Side-chain preferences of a minibinder against a UDP-N-acetylbacillosamine N-acetyltransferase

The surface covered by the binder consisted mostly of loops, with small contributions from a helix and a strand, and mixed aromatic and aliphatic side chains with lysines and exposed backbone. It belonged to a UDP-N-acetylbacillosamine N-acetyltransferase from Bacillota, against which the 83-residue minibinder presented three helices. All structures, and every gain or loss of binding, were computed rather than measured.

Target sequence: MMNNLLILGAGGHGRVVRETAEAMKFFPRIDFLDDNSEIAIGKLNKFHKFTNEYNYAFVAIGNNLLREKWMNQIQNLFKLPVLIHPISYISPTANICDGTIICAGAIINTNSTIGKGSIISIGAKIDHDCIIGNYTHINAGAIVKSNTIVDDFIKVDAGVIFSG

Starting binder sequence: MSEKKNPLNPAQEALLAFNDLIEFFAEEVKDEELQKEAEEVAFEAFERFLEILQVRDPEEKIRQYRELAEYAREAKEEFKKRV

A model of the two together, with the target as the first chain:
């Protein structure tokens, strides 16, 4: 029973992911893999060594295509949770797929769907009836207007009001 | 007695109840064997929450959030008797 979380990527986004996971208080241990960081316990490509101690993994890499690539490699070995900061707002009718992070202060409104492996950054607001694709990045404070489709791999820049 | 209808968001209510349970486990459960039981309960609650996030039917989704909140609260009360 190893409810520990292994975070792939120890850069700036990786640290945000760790803080969000810590705020959820579920994971007894949270450790990094990274190719260049001294705080990591191993290299990214050594993930297979950790399946006995870490039930969960999360890809914390800002580049959307790289995030997909790593998620594809690890998804059959680890559970890929949704990470939700406790001070975010999630509509009871919103659907959120695995490998996605909902950062502090983000809002996911009525009937919206968030695809897998997406980053909903601090203070981002997804209005009602949106369809947010896989491996997207809705950056800090961005607003996605109601009834909007955001395609897979799209980055919406910080503070932007996006309507498709 | 059944809980009265609550104006709070059922998903947020479930998340709060879950966080409260986990915090109780971390702070109050010291016995090693009881800790193993708590970890199993925490795992079950978290996995259920993750499943609910993808339930398609809104009425069923809301019902499951409410059940999870009740589960978490009941688990906390049961563990309190054993700490």
């Amino acid at each position: 029973m190893m409810n520990n979380l292994l975070i792939l990527g120890a850069g700036g986004h990786g640290r945000v992911v760790r803080e969000t996971a810590e705020a959820m208080k579920f994971f007894p241990r949270i450790d990094f893999l990274d190719d260049n960081s001294e705080i990591a316990i191993g290299k990214l490509n050594k993930f297979h060594k950790f399946t006995n101690e870490y039930n969960y993994a999360f890809v914390a890499i800002g580049n959307n295509l790289l995030r997909e690539k790593w998620m594809n490699q690890i998804q059959n070995l680890f559970k890929l949770p949704v990470l939700i900061h406790p001070i975010s707002y999630i509509s009871p009718t919103a659907n959120i797929c695995d490998g996605t992070i909902i950062c502090a202060g983000a809002i996911i409104n009525t009937n919206s769907t968030i695809g897998k492996g997406s980053i909903i950054s601090i203070g981002a607001k997804i209005d009602h009836d949106c369809i947010i694709g896989n491996y997207t990045h809705i950056n800090a404070g961005a607003i996605v207007k109601s009834n909007t489709i955001v395609d897979d791999f799209i980055k919406v820049d910080a503070g932007v009001i996006f309507s498709g | 007695m059944s809980e009265k209808k609550n104006p709070l968001n059922p998903a947020q209510e479930a998340l709060l109840a879950f966080n409260d349970l986990i915090e109780f486990f971390a702070e109050e459960v010291k016995d090693e064997e009881l800790q193993k039981e708590a970890e199993e309960v925490a795992f079950e609650a978290f996995e259920r929450f993750l499943e609910i996030l993808q339930v398609r039917d809104p009425e069923e989704k809301i019902r499951q959030y409410r059940e999870l909140a009740e589960y978490a609260r009941e688990a906390k009360e049961e563990f309190k008797k054993r700490v």

Each variant was built from, and compared with, the working design, meaning the best obtained up to that point.

In the F49->D variant, predicted recognition of the target was far poorer. F49, in the binder's second helix, had packed against target I84, whereas the aspartate variant could not be placed with confidence. A charged carboxylate was probably ill suited to such nonpolar surroundings.

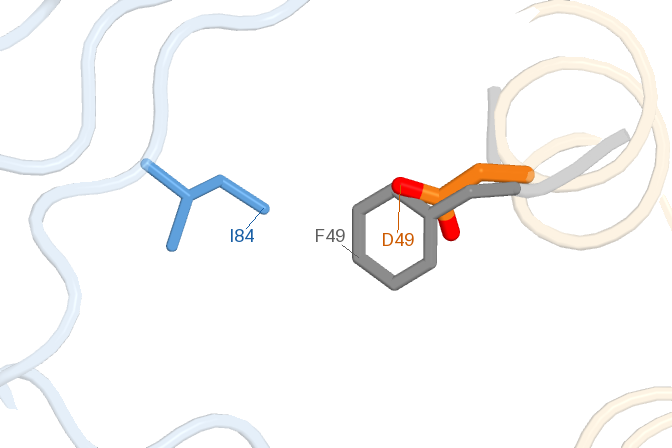
F49->D laid onto the earlier pose near target I84, with the old side chain gray, the new one orange and target residues blue. Here and below, any dashes link polar atoms that lie close in one sampled model; the text goes by what most predictions agree on, which may be fewer bonds.

With I62->A included, the binder was expected to underperform the working design. Isoleucine in the third helix had rested on target P92, which alanine did not steadily reach. New contacts from binder Q12 to the target's I90 backbone and from binder I22 to target F26 apparently did not compensate.

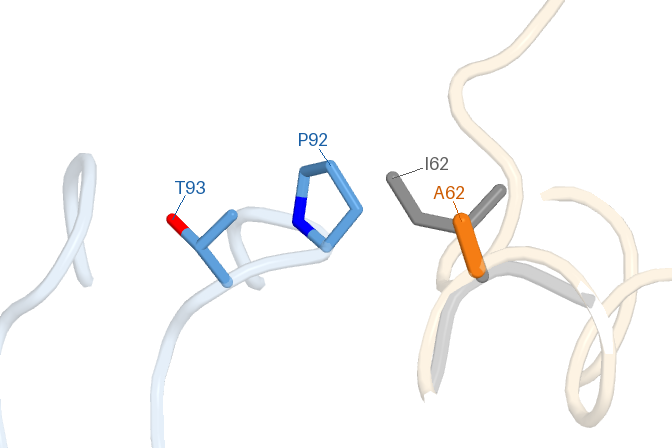
I62->A beside target P92 and T93.

The pair E40->A and A42->R, in the second helix, was predicted to reduce binding. Position 40 had no steady target contact in either form. Arginine kept alanine's packing on target F26, hydrogen-bonded to its backbone and reached target P28. Binder E39 gained a hydrogen bond to target N3, while binder F43 left target K79. The added contacts brought no net benefit, and neither change could be blamed individually.

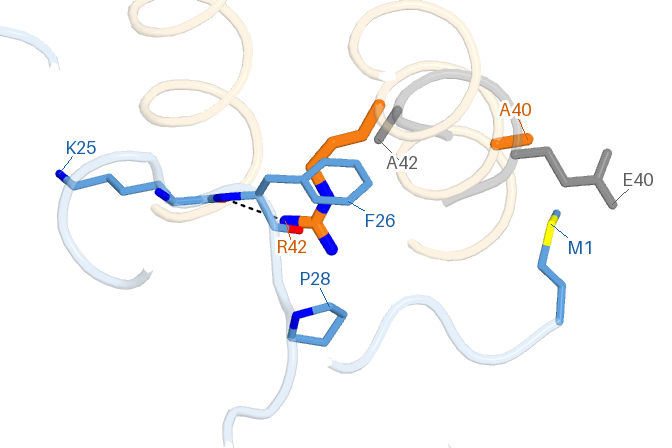
E40->A and A42->R with target M1, K25, F26 and P28.

When F18->Y was introduced into the first helix, the modelled complex was much weaker. Either ring packed on target F26, though binder F43 again lost target K79. The contacts explained little of so large an effect; the hydroxyl may have been partly buried without a partner.

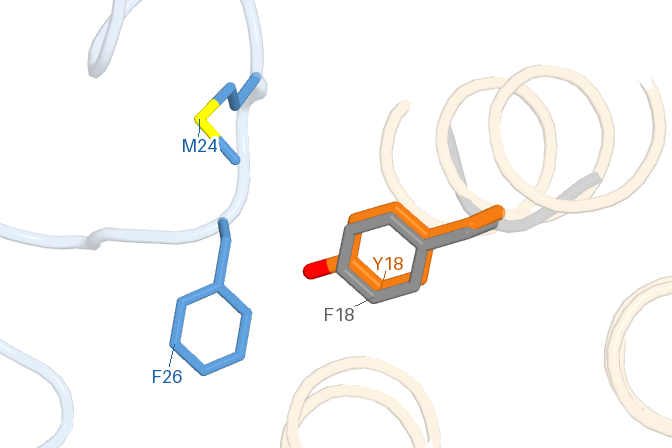
F18->Y near target M24 and F26.

Computed recognition was far poorer in the N9->Q variant. Asparagine, in the loop preceding the first helix, had hydrogen-bonded to target Y89 and the I90 backbone while packing on P92. Glutamine kept the latter interactions but merely packed against Y89, suggesting that its extra methylene put the amide out of register.

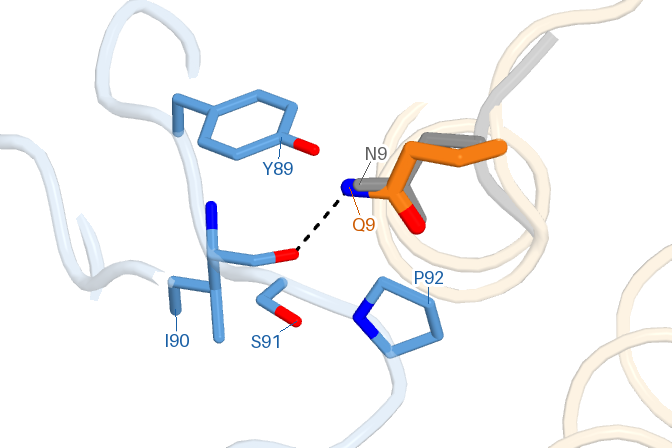
N9->Q beside target Y89, I90, S91 and P92.

A binder carrying N19->Y was predicted to outbind the working design. Asparagine in the first helix had only grazed target M24 and P86. Tyrosine packed against both and hydrogen-bonded to the target's I84 backbone, plausibly because it combines a long nonpolar face with a polar tip. The change was carried forward.

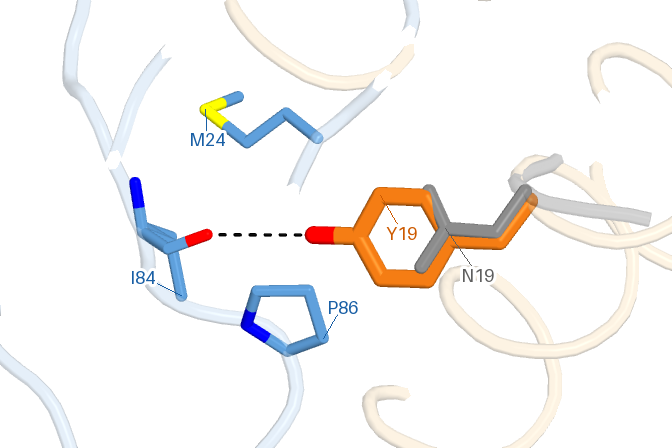
N19->Y with target M24, I84 and P86.

For I22->A, also in the first helix, the prediction was enhanced binding. Alanine still packed on target K25, as isoleucine had, and binder E39 gained a backbone hydrogen bond to target N3. The smaller, helix-favoring residue may have let the binder settle more closely. This variant became the working design.

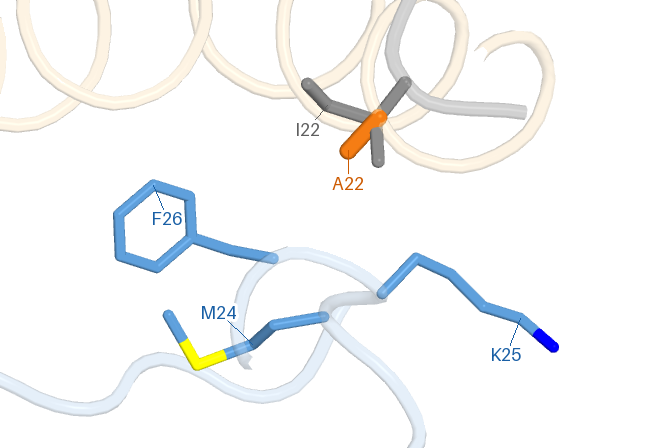
I22->A near target M24, K25 and F26.

Introducing Q12->L together with Y19->N made the modelled complex much weaker. Binder Q12 had hydrogen-bonded to the backbone of target S88 and I90 and packed on Y89, whereas leucine, with no polar group, scarcely met S88. Restoring asparagine at 19 gave up tyrosine's packing and hydrogen bond. Both losses could have contributed.

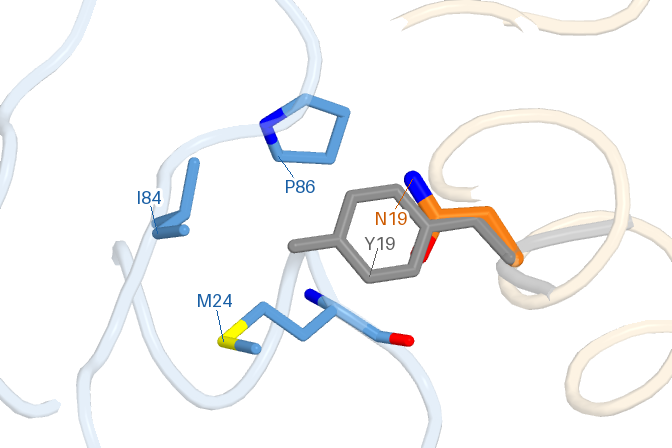
Y19->N with target M24, I84 and P86.

In the E39->A variant, recognition was predicted to be far poorer. The backbone hydrogen bond between this second-helix position and target N3 survived, so the contacts did not explain the result.

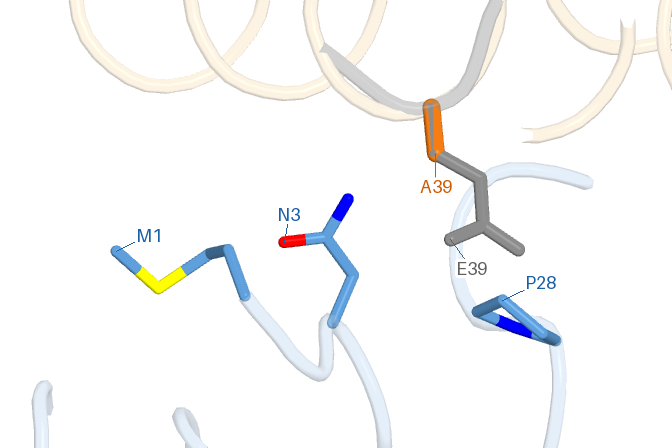
E39->A near target M1, N3 and P28.

With K61->L present, the binder was expected to fall far behind the working design. This third-helix lysine had lain along target P92 and T93 and hydrogen-bonded to N95 and the A94 backbone. With leucine, no reliable binding arrangement emerged. The target loop seemed to need both the aliphatic stem and the terminal amine.

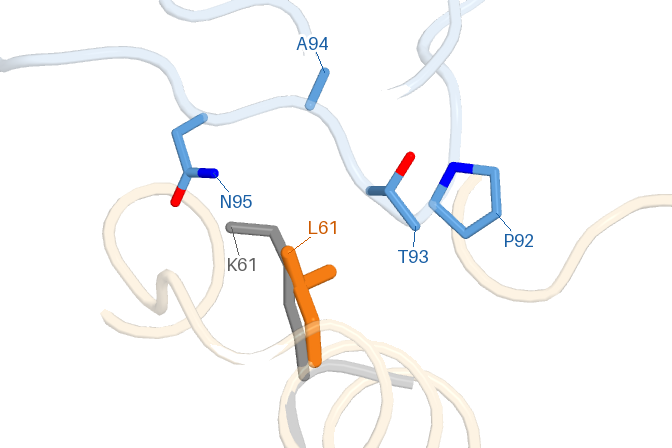
K61->L beside target P92, T93, A94 and N95.

Combining F43->Y and F46->L in the second helix sharply reduced predicted binding. Tyrosine at 43 retained packing on target M1, N3, Y56 and K79 and added a hydrogen bond to K79. Binder F46 had occupied a hydrophobic pocket of target M24, F26, F27, Y56 and P81, and leucine lost M24 and P81. Incomplete filling was the likelier cause, although the changes were not separated.

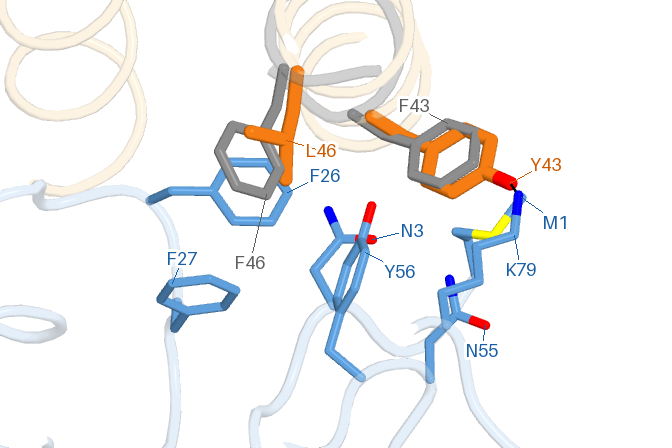
F43->Y and F46->L with target M1, N3, F26, F27, N55, Y56 and K79.

When Y19->W and L53->Y were introduced, the complex was computed to be much weaker, and its geometry was uncertain. Binder L53, in the second helix, had packed on target V82, I84 and I96, with a main-chain hydrogen bond to I96. Tyrosine may have crowded that site, or tryptophan may have fitted poorly where Y19 had bonded to the target's I84 backbone.

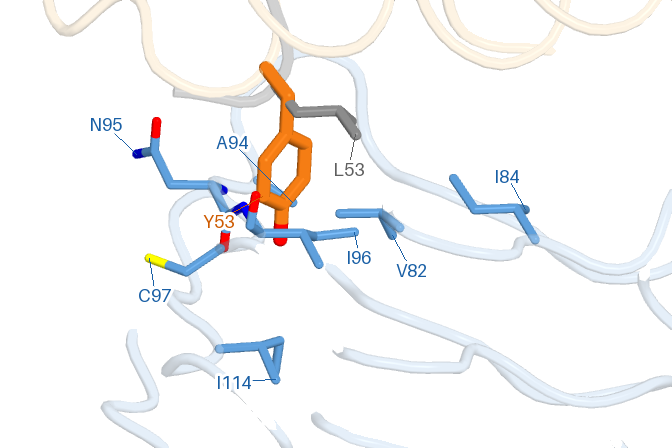
L53->Y laid onto the earlier pose near target V82, I84, A94, N95, I96, C97 and I114.

Modelled recognition was far poorer in the F46->R variant. The ring's packing in the target pocket gave way to no dependable placement, presumably because burying a charged guanidinium among nonpolar side chains is costly.

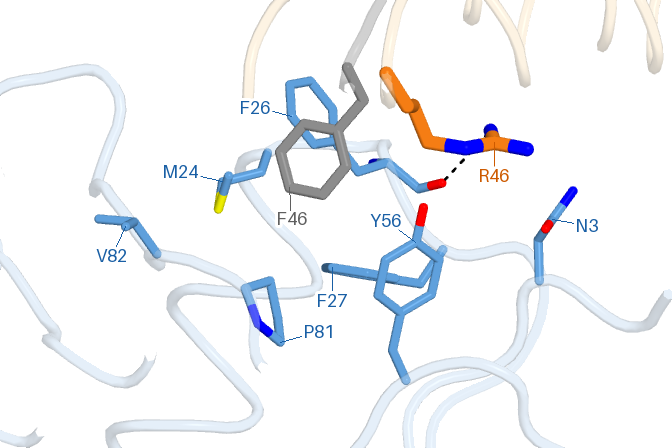
F46->R with target N3, M24, F26, F27, Y56, P81 and V82.

With F46->K, the binder was predicted to underperform the working design by a wide margin. It too lacked a confident position on the target, consistent with a pocket unsuited to flexible, positively charged side chains.

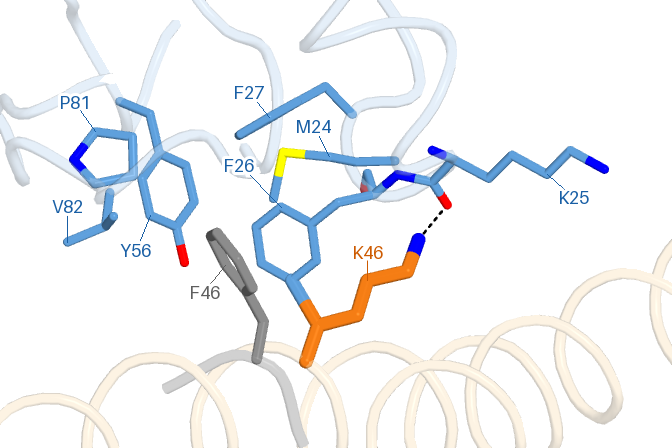
F46->K with target M24, K25, F26, F27, Y56, P81 and V82.

The prediction for P58->Y, in the third helix, was greatly reduced binding. Proline had only brushed target T93 and tyrosine packed against it, so the contacts gave no explanation. Proline may have been supporting the local shape of the binder.

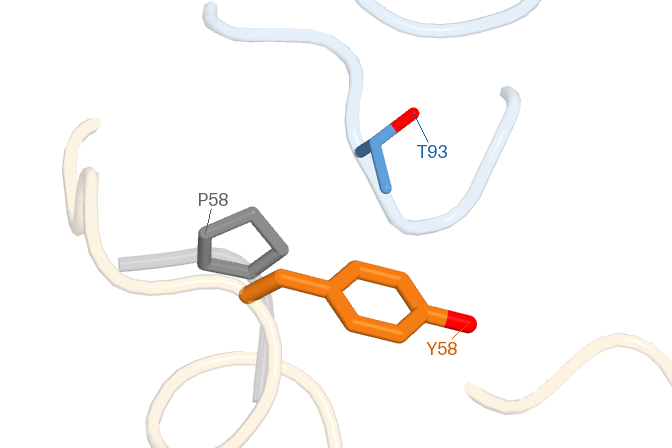
P58->Y beside target T93.

When F46->Y and F49->L were introduced together, the modelled complex was tighter. Tyrosine preserved the ring's pocket contacts and added a hydrogen bond to the target's V82 backbone. Leucine at 49 made no steady target contact, but binder L15 now packed on target I90. The new bond was a plausible source of the gain, though neither change was tested alone. The tolerance of leucine also suggested that aspartate at 49 had suffered from its charge more than from losing target I84. Both changes were kept.

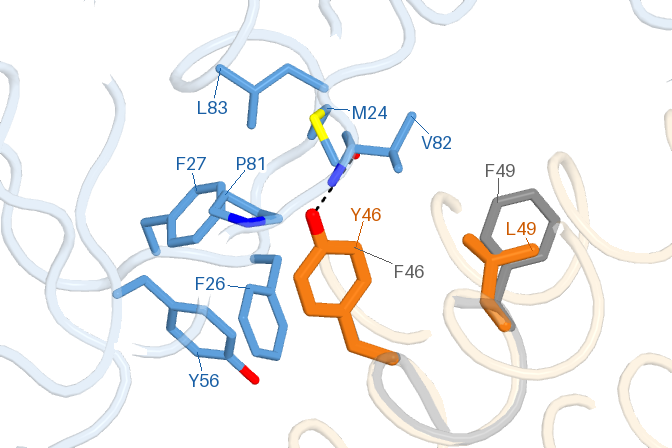
F46->Y and F49->L with target M24, F26, F27, Y56, P81, V82 and L83.

In the Y65->R variant, predicted recognition was far poorer. Arginine in the third helix still packed on target P92 and added a hydrogen bond to its backbone. Binder N9 gained packing on target Y89, and binder Q54 bonded to target D98. However, binder N9 and L15 lost target I90, and binder K61 lost P92. The flat ring had probably helped hold these neighbors in place.

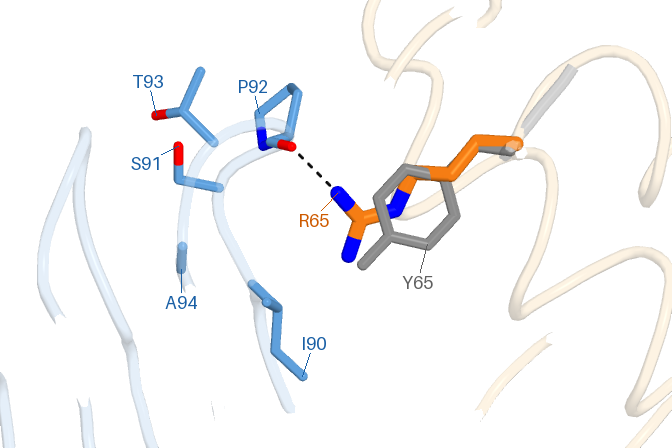
Y65->R beside target I90, S91, P92, T93 and A94.

The best design overall carried N19->Y, I22->A, F46->Y and F49->L. It was predicted to bind far better than the starting design, with a confidently modelled interface.

Final binder sequence: MSEKKNPLNPAQEALLAFYDLAEFFAEEVKDEELQKEAEEVAFEAYERLLEILQVRDPEEKIRQYRELAEYAREAKEEFKKRV

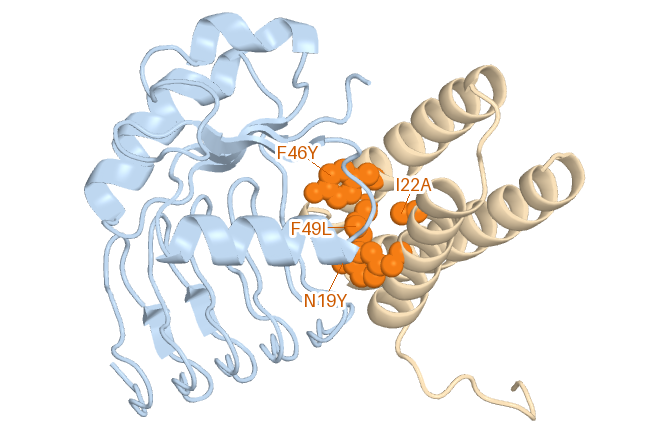
The final complex, with the target pale blue, the binder pale orange and side chains differing from the start as orange spheres.

Taken together, the predictions favored an aromatic ring at binder position 46, filling the pocket of target M24, F26, F27, Y56 and P81, and tyrosine at 19, against target M24 and P86. In the best design both tyrosines also hydrogen-bonded to exposed target backbone. Around target P92, the favored binder residues were the short amide of N9, the long amine-tipped K61, the branched I62 and the aromatic Y65. Phenylalanine was preferred at binder position 18, a small side chain at 22 and an uncharged, nonpolar one at 49. Binder Q12, F43 and L53 also carried the interface, though they were altered only in pairs, and binder E39 and P58 were worth retaining for reasons the contacts left open.

The predictions argued against charge at binder positions 46 and 49, against trimming the side chains around target P92, and against assuming that an extra contact would help, since several variants gained one and were still predicted to bind more weakly.